# Redesigning a minibinder for a GCN5 family acetyltransferase

Our target is a GCN5 family acetyltransferase from Bacillales, possibly a single domain of it. The site combines strands, helices and loops, and is rich in aromatic side chains.

Here is the target: MQIEDVFGDFPTLETERVILRKLTMDDAEDMYEYASDSEVAKYTTWEAHNSIEDSVGFLNFLIQKYNNKQLAPWGIMLKSNQKVIGTCGYMNWIPQINRAELAYALSREFWGKGIMTEAANEILEFGFDKMKLNRIEAFCLSENAGSKALMRKIGMKHEGTLLEYIYLKGAYRDVDIRALLRRDYVKL

And here is our starting binder, a helical design of 65 residues: DIYKIVEELLKKFENGELTFEEAREEILKIADAKGVDFSDAYEYLKKKGNKLKYVLFYLFQFLFI

Predicted structure:
Amino acid sequence: MQIEDVFGDFPTLETERVILRKLTMDDAEDMYEYASDSEVAKYTTWEAHNSIEDSVGFLNFLIQKYNNKQLAPWGIMLKSNQKVIGTCGYMNWIPQINRAELAYALSREFWGKGIMTEAANEILEFGFDKMKLNRIEAFCLSENAGSKALMRKIGMKHEGTLLEYIYLKGAYRDVDIRALLRRDYVKL
Amino acid sequence: DIYKIVEELLKKFENGELTFEEAREEILKIADAKGVDFSDAYEYLKKKGNKLKYVLFYLFQFLFI
């Protein structure tokens, strides 16, 4: 299975509260709203966006991925107001061993409301059912309690802590690795 | 210059000369060996108006809330 076989016609997904779709340039203001929040960027490898041009530039990059039939994240659009409030998707998909890495970001306004859990569960189902993944893994800074709580809720199991794995934002940072295997996945 | 080496690795990834894992691994080796802060690498690329800063994000985007 090739990446373009799945993402050549980028799939739109739907849950109770959100639509998971391609991002477009019309999403720039919505993206800037959450990506400019320093708390959203706190435990990330990127810096909070300083102007809308940072968000436009990132959207241009993602749109090129969509146009080139390459792996790219879904935008998370809230049904109630049609705003994009985050991203979620796969990176580093290795079809030969059916493994991919999950990554996401969410507007702080929507933390603790079960929205990312809802979106991530739909994306996990897509990964196991449509991409035929065997292993979905995720990394986060060990100090990111919110991300660790989400990974536990979606059934990802802790496999280890990589001590001082990356030098980031002025310090050596520990990185947690978690994974969910196909054999442990329960569609409910 | 270390940031120029990172920039060249990012170009190789974009050109298809390196896989995702190869690019991540090579950049981590250089960063570890030379003490490169990823925020500083991002700022270097940003100051040059270089869209490869988004490729750096793509390669090192960890799971976040």
């Amino acid at each position: 299975m090739q990446i373009e076989d799945v993402f050549g016609d980028f799939p739109t997904l739907e849950t109770e509260r959100v639509i998971l779709r391609k991002l477009t340039m019309d999403d720039a203001e919505d993206m800037y709203e959450y990506a400019s929040d320093s708390e959203v960027a706190k435990y990330t490898t990127w810096e909070a966006h300083n102007s809308i041009e940072d968000s436009v530039g990132f959207l241009n990059f993602l749109i090129q991925k969509y146009n080139n039939k390459q792996l790219a994240p879904w935008g998370i659009m809230l049904k109630s107001n049609q705003k994009v409030i985050g991203t979620c998707g796969y990176m580093n998909w290795i079809p030969q061993i059916n493994r991919a890495e999950l990554a996401y970001a969410l507007s702080r306004e929507f933390w603790g409301k079960g929205i990312m859990t809802e979106a991530a569960n739909e994306i996990l189902e897509f990964g196991f059912d449509k991409m035929k993944l065997n292993r979905i893994e995720a990394f986060c800074l060990s100090e990111n309690a919110g991300s660790k709580a989400l990974m536990r809720k979606i059934g990802m199991k802790h496999e280890g802590t990589l001590l001082e794995y990356i030098y980031l934002k002025g310090a050596y940072r520990d990185v947690d690795i978690r994974a969910l295997l196909r054999r442990d996945y329960v569609k409910l | 210059d270390i940031y120029k080496i990172v920039e060249e690795l990012l170009k190789k990834f974009e050109n298809g000369e390196l896989t995702f894992e190869e690019a991540r691994e090579e950049i981590l080796k250089i960063a570890d060996a030379k003490g490169v802060d990823f925020s500083d690498a991002y700022e270097y690329l940003k100051k040059k108006g270089n869209k490869l800063k988004y490729v750096l994000f793509y390669l090192f985007q960890f799971l976040f809330i």

Nothing here comes from a binding experiment; every structure and outcome is computed. Each variant is made from the best design so far, the incumbent, and compared with it.

## Phenylalanine 64 to tyrosine

This change seems to do nothing for predicted binding. In the binder's C-terminal tail, phenylalanine rests against the target's Thr44. Tyrosine also reaches the target's Trp46 and Ala105, but binder Ile65 loses target Trp111, so perhaps gain and loss cancel. We keep the starting design.

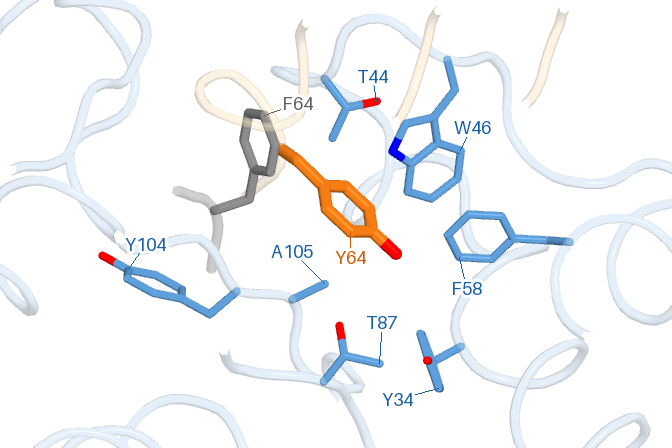
Phenylalanine 64 (gray, overlaid on the new pose) to tyrosine (orange), with target Thr44, Trp46 and Ala105 in blue. In every panel, a dashed line is a polar contact in that particular model; a bond that most other predictions lack is treated as absent in the text.

## Glutamate 14 to aspartate, phenylalanine 57 to valine, phenylalanine 60 to serine, phenylalanine 62 to tyrosine

Should these replacements be made, recognition of the target is predicted to continue essentially unaltered. In the first helix, the shorter Asp14 loses a salt bridge to target Lys65. In the fourth, Val57 keeps target Trp46 but releases Thr45, to which the binder's Ser60 hydrogen-bonds. In the tail, Tyr62 keeps phenylalanine's partners. The set is tolerated, but we leave it behind.

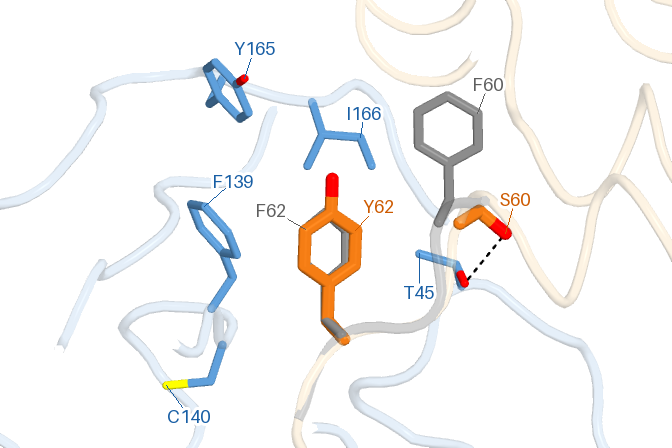
Phenylalanine 62 to tyrosine and phenylalanine 60 to serine, near target Thr45, Phe139 and Ile166.

## Tyrosine 42 to serine

For this replacement, the computed call is no difference. Neither side chain, on the binder's third helix, holds a lasting contact with the target, which probably explains it. The incumbent stays.

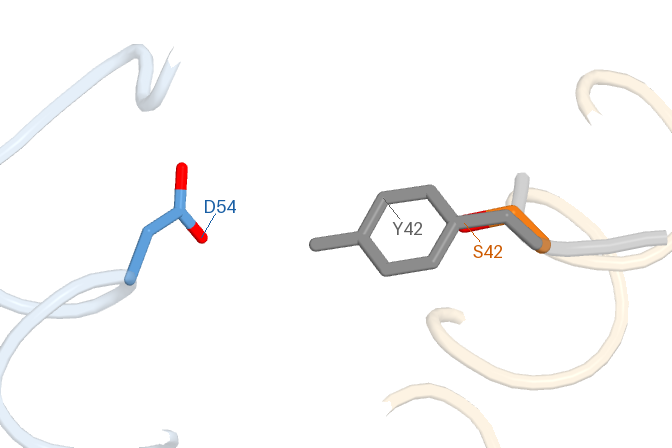
Tyrosine 42 to serine, with target Asp54.

## Tyrosine 58 to tryptophan

Once tryptophan is introduced, the modelled interaction strengthens. From the fourth helix, tyrosine touches target Phe61 and hydrogen-bonds to the backbone of target Leu71. Tryptophan spreads across the target's Phe61, Lys65, Leu71, Pro73 and Met91, and bonds to the Met91 backbone instead.

The larger ring plausibly fills this mostly nonpolar pocket better, enough to outweigh the salt bridges lost by binder Glu14 and Glu21. We carry Trp58 forward.

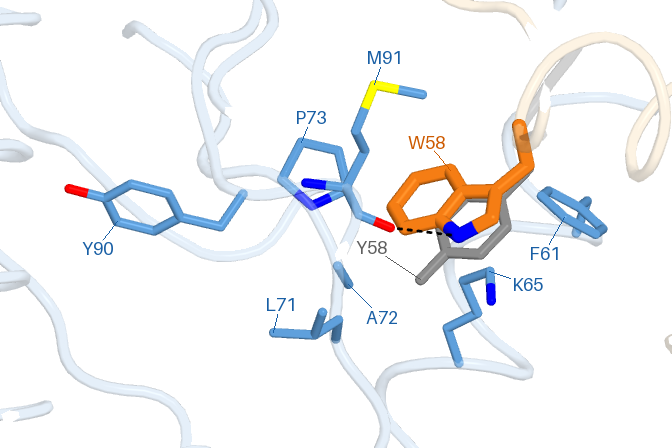
Tyrosine 58 to tryptophan, among target Phe61, Lys65, Leu71, Pro73 and Met91.

## Leucine 59 to isoleucine

There is reason to expect that this replacement makes binding neither stronger nor weaker. Although it sits next to the binder's new tryptophan, either isomer only grazes target Met91. We keep leucine.

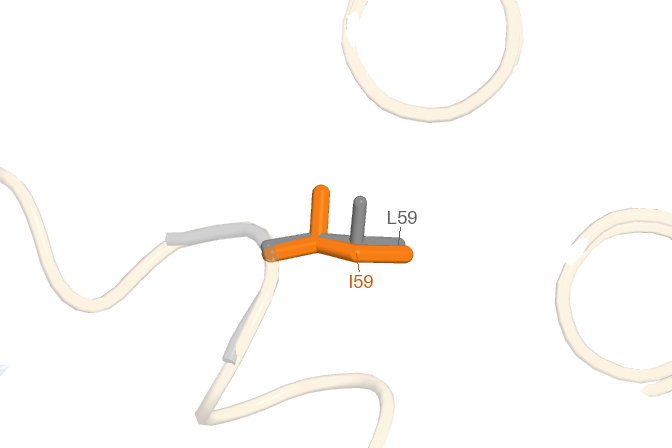
Leucine 59 to isoleucine, with no target residue near enough to draw.

## Aspartate 32 to asparagine, aspartate 37 to glutamate

This pair of changes seems to help predicted binding. Asp32, on the binder's second helix, has no stable partner. Asparagine hydrogen-bonds to the backbone of target Tyr165 and Tyr167 and engages Tyr172 as well. Notice that an amide can donate hydrogen bonds, which a carboxylate cannot.

In the binder's following loop, Glu37 retains aspartate's bonds to the backbone of target Lys169 and Gly170. We cannot separate the two contributions, and both replacements join the incumbent.

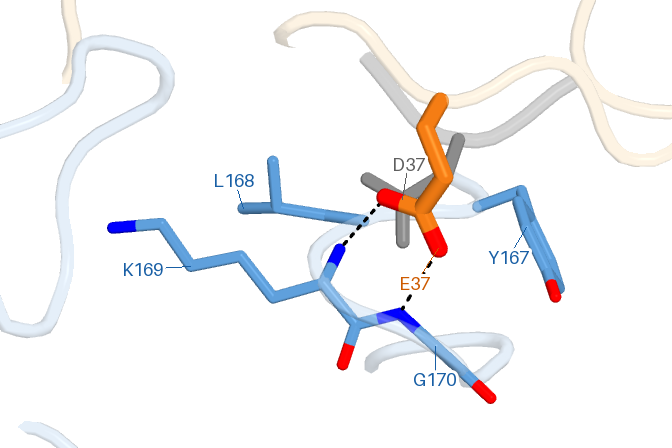
Aspartate 37 to glutamate, beside target Tyr167, Leu168, Lys169 and Gly170.

## Leucine 28 to isoleucine

Should this replacement be made, recognition is predicted to improve. Both isomers, on the second helix, lie against target Tyr165 and Ile166, so their contacts alone don't explain it. Elsewhere some contacts disappear and others form, including binder Asn32 with target Ile166. Perhaps the different branching reseats the helix. We adopt Ile28.

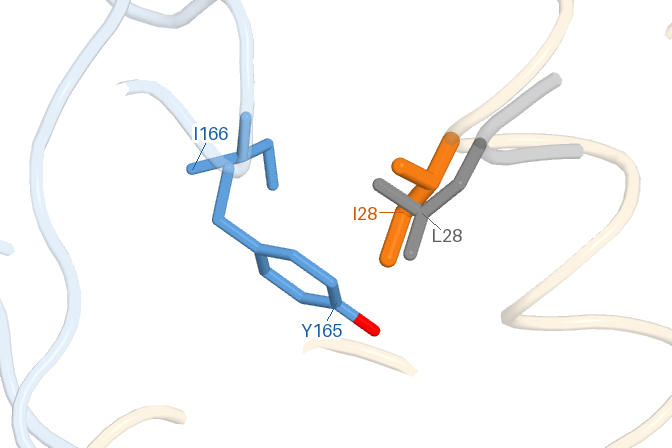
Leucine 28 to isoleucine, against target Tyr165 and Ile166.

## Glycine 35 to lysine, glutamine 61 to methionine, leucine 63 to alanine

Once these are introduced, the computed interaction strengthens. Where the loop glycine only skims target Tyr167, lysine lies against both it and Tyr172. In the tail, methionine keeps glutamine's contact with target Met91 and adds Phe58.

Position 63 gives up target Cys140 for Tyr104, and its backbone now hydrogen-bonds to target Phe139 and Ser147. Binder Phe64 also pairs its backbone with that of target Tyr104. A smaller side chain may let the tail settle, but no replacement is tested alone. All three go forward.

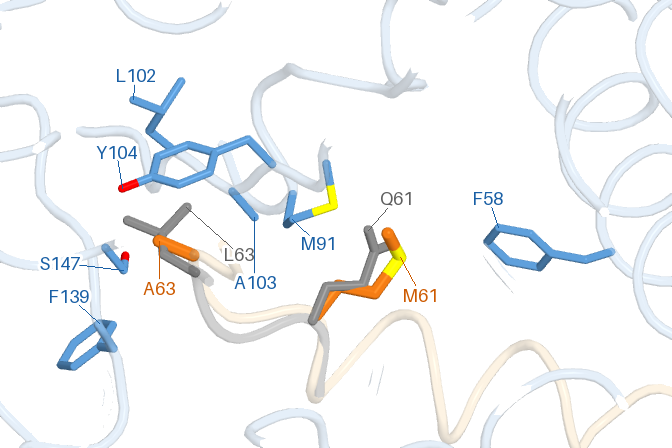
Leucine 63 to alanine and glutamine 61 to methionine, with target Phe58, Met91, Tyr104, Phe139 and Ser147.

## Arginine 24 to tyrosine, asparagine 32 to phenylalanine, phenylalanine 38 to glutamine, tryptophan 58 to glutamine

There is reason to expect that this set makes binding far weaker. The variant cannot be placed reliably on the target, so we can only discuss what it removes: Arg24's salt bridge to target Glu101, Asn32's hydrogen-bonding amide, Phe38's ring against target Ile166 and Leu168, and the pocket-filling Trp58. Any of these losses could matter. The incumbent stands.

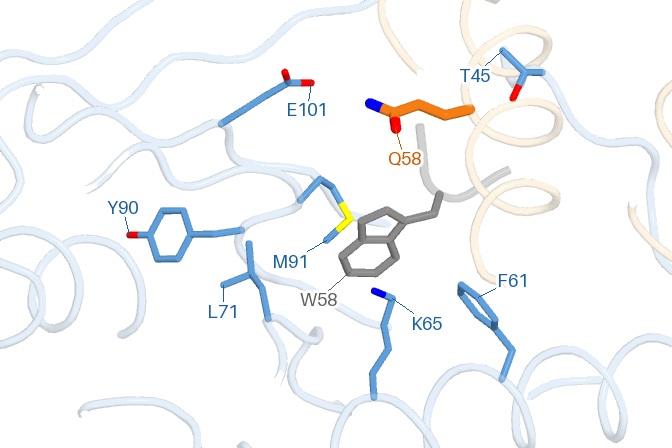
Tryptophan 58 to glutamine, overlaid on the earlier pose, near target Phe61, Lys65, Leu71 and Met91.

## Glutamate 26 to lysine, alanine 31 to valine, phenylalanine 57 to glutamine, isoleucine 65 to glutamine

Together, these changes seem to help modelled binding. On the second helix, position 26 has no lasting partner either way, while valine meets target Tyr167, which alanine scarcely reaches. Gln57 keeps target Trp46 and adds Phe58. At the tail's tip, Gln65 retains target Trp111, Gly146 and Ser147 but sheds isoleucine's other contacts.

Meanwhile, binder Tyr42 gains a hydrogen bond to target Thr45, and binder Lys46 loses its salt bridge to target Asp54. The credit belongs to the group, which enters the incumbent.

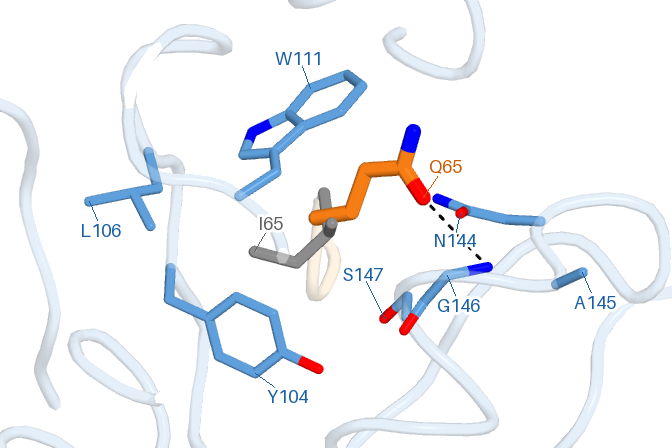
Isoleucine 65 to glutamine, near target Tyr104, Trp111, Gly146 and Ser147.

## Glutamate 21 to isoleucine

Should we make this replacement, predicted recognition continues much as before. From the second helix, glutamate hydrogen-bonds to target Asn92 and forms a salt bridge with target Arg99; isoleucine merely brushes them. Those polar links apparently add little, perhaps because water competes for them. Glutamate stays.

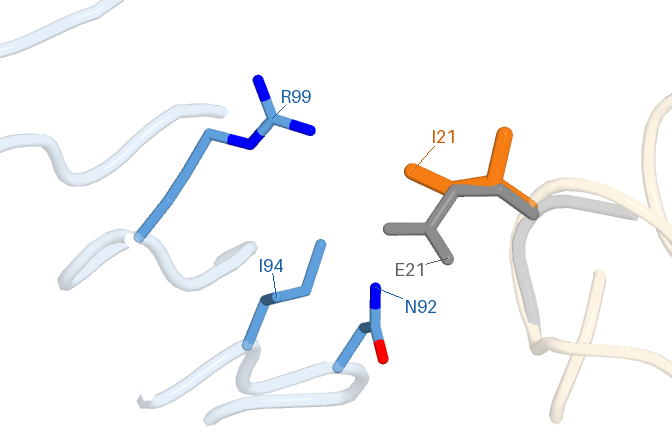
Glutamate 21 to isoleucine, with target Asn92, Ile94 and Arg99.

## Glutamine 65 to threonine

For threonine here, the predicted call is no difference. The shorter side chain keeps target Trp111 and loses Gly146 and Ser147, suggesting that the binder's tip is undemanding. We keep glutamine.

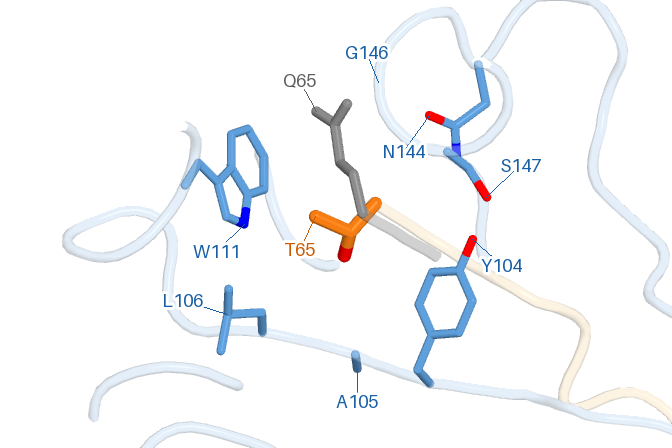
Glutamine 65 to threonine, with target Trp111, Gly146 and Ser147.

## Isoleucine 28 to tryptophan

Once this tryptophan is introduced, the modelled interaction weakens sharply. Isoleucine touches target Tyr165 and Ile166, whereas tryptophan keeps only Tyr165. Binder Glu37 and Tyr42 lose their hydrogen bonds to target Tyr167 and Thr45, although other contacts appear.

Since leucine is accommodated and isoleucine preferred, the likely trouble is that the ring is too bulky for this spot. Ile28 remains.

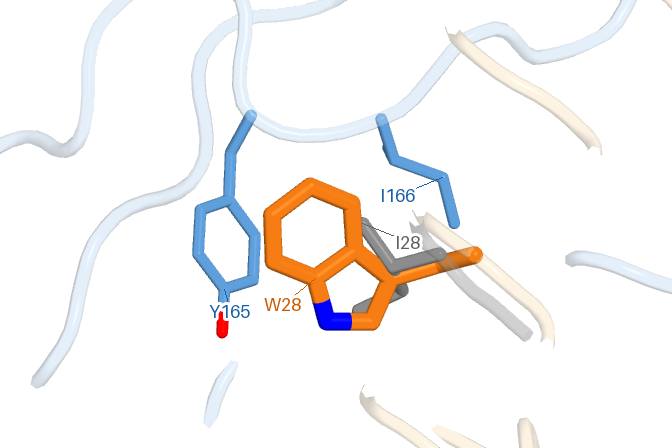
Isoleucine 28 to tryptophan, beside target Tyr165 and Ile166.

## Tyrosine 42 to serine, glutamine 65 to valine

There is reason to expect that this pair leaves binding about where it is. This time Tyr42 has contacts to lose, with target Thr45 and Trp46, and serine forfeits them. Valine exchanges target Trp111 for Tyr104. Either both effects are small or they offset each other. The incumbent is unchanged.

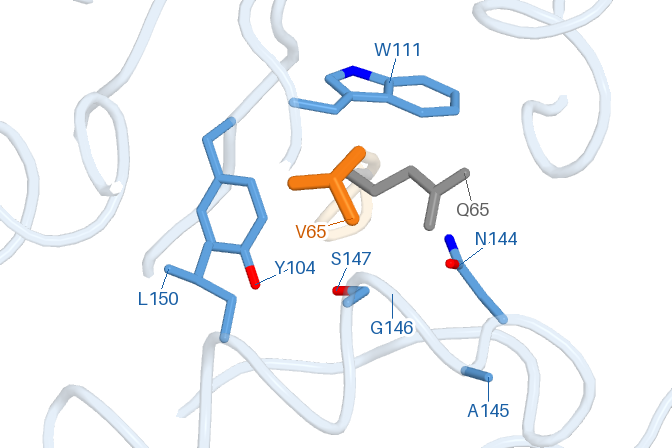
Glutamine 65 to valine, among target Tyr104, Trp111, Gly146 and Ser147.

## Asparagine 32 to tryptophan, glutamine 57 to leucine, alanine 63 to phenylalanine

These changes seem to hurt predicted binding badly. Trp32 bonds to the backbone of target Glu164 in place of Tyr165 and Tyr167, and Leu57 loses target Phe58. Phe63 abandons the backbone bonds to target Phe139 and Ser147, pairing with target Thr44 instead.

That suggests a rerouted tail, though we cannot blame any single replacement. None is kept.

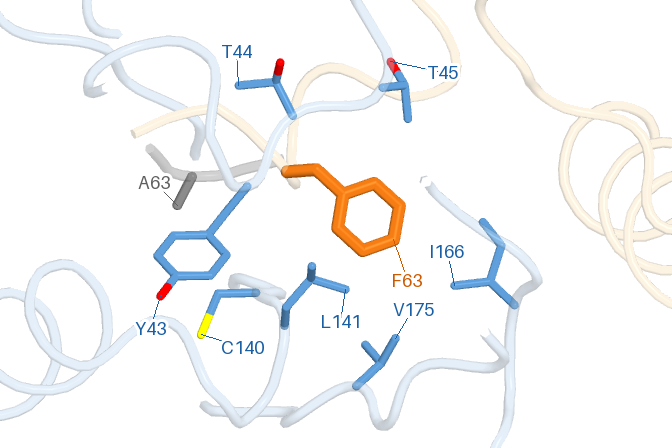
Alanine 63 to phenylalanine, with the old binder overlaid on the new pose, near target Thr44, Thr45, Leu141, Ile166 and Val175.

## What this target wants

Our best design is the incumbent formed when Lys26, Val31, Gln57 and Gln65 join Ile28, Asn32, Lys35, Glu37, Trp58, Met61 and Ala63. It is predicted to bind far better than the start, with a confidently modelled interface.

Its sequence is: DIYKIVEELLKKFENGELTFEEAREKIIKIVNAKKVEFSDAYEYLKKKGNKLKYVLQWLFMFAFQ

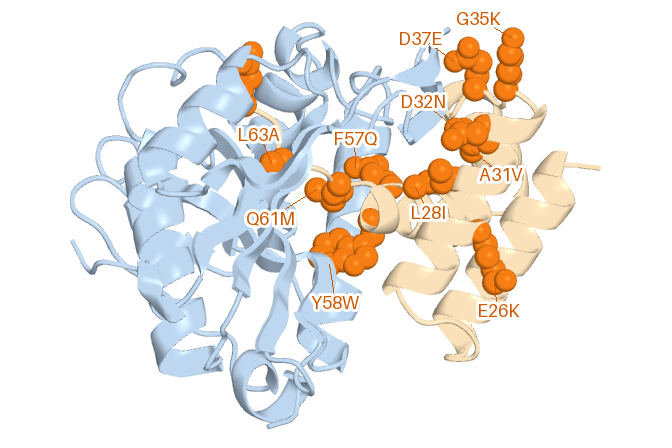
The final complex, with the target pale blue, the binder pale orange and side chains that differ from the start as orange spheres.

The predictions most clearly favor two binder residues, each tested alone: tryptophan at 58, in the pocket around target Phe61 and Met91, and a compact, branched isoleucine at 28, against target Tyr165 and Ile166.

From grouped replacements, they also favor a hydrogen-bonding amide at binder position 32, side chains at 31, 35 and 37 that reach target Tyr167, a flexible nonpolar residue at 61, and a small one at 63, where the backbone pairs with target Phe139. Binder Arg24 and Phe38 seem worth preserving, though neither is tested alone.

Binder positions 21, 42, 59, 64 and 65 tolerate the alternatives tried. What the predictions discourage is tryptophan's bulk at 28, and combinations that put large aromatics at 32 and 63 or strip the rings from 38 and 58.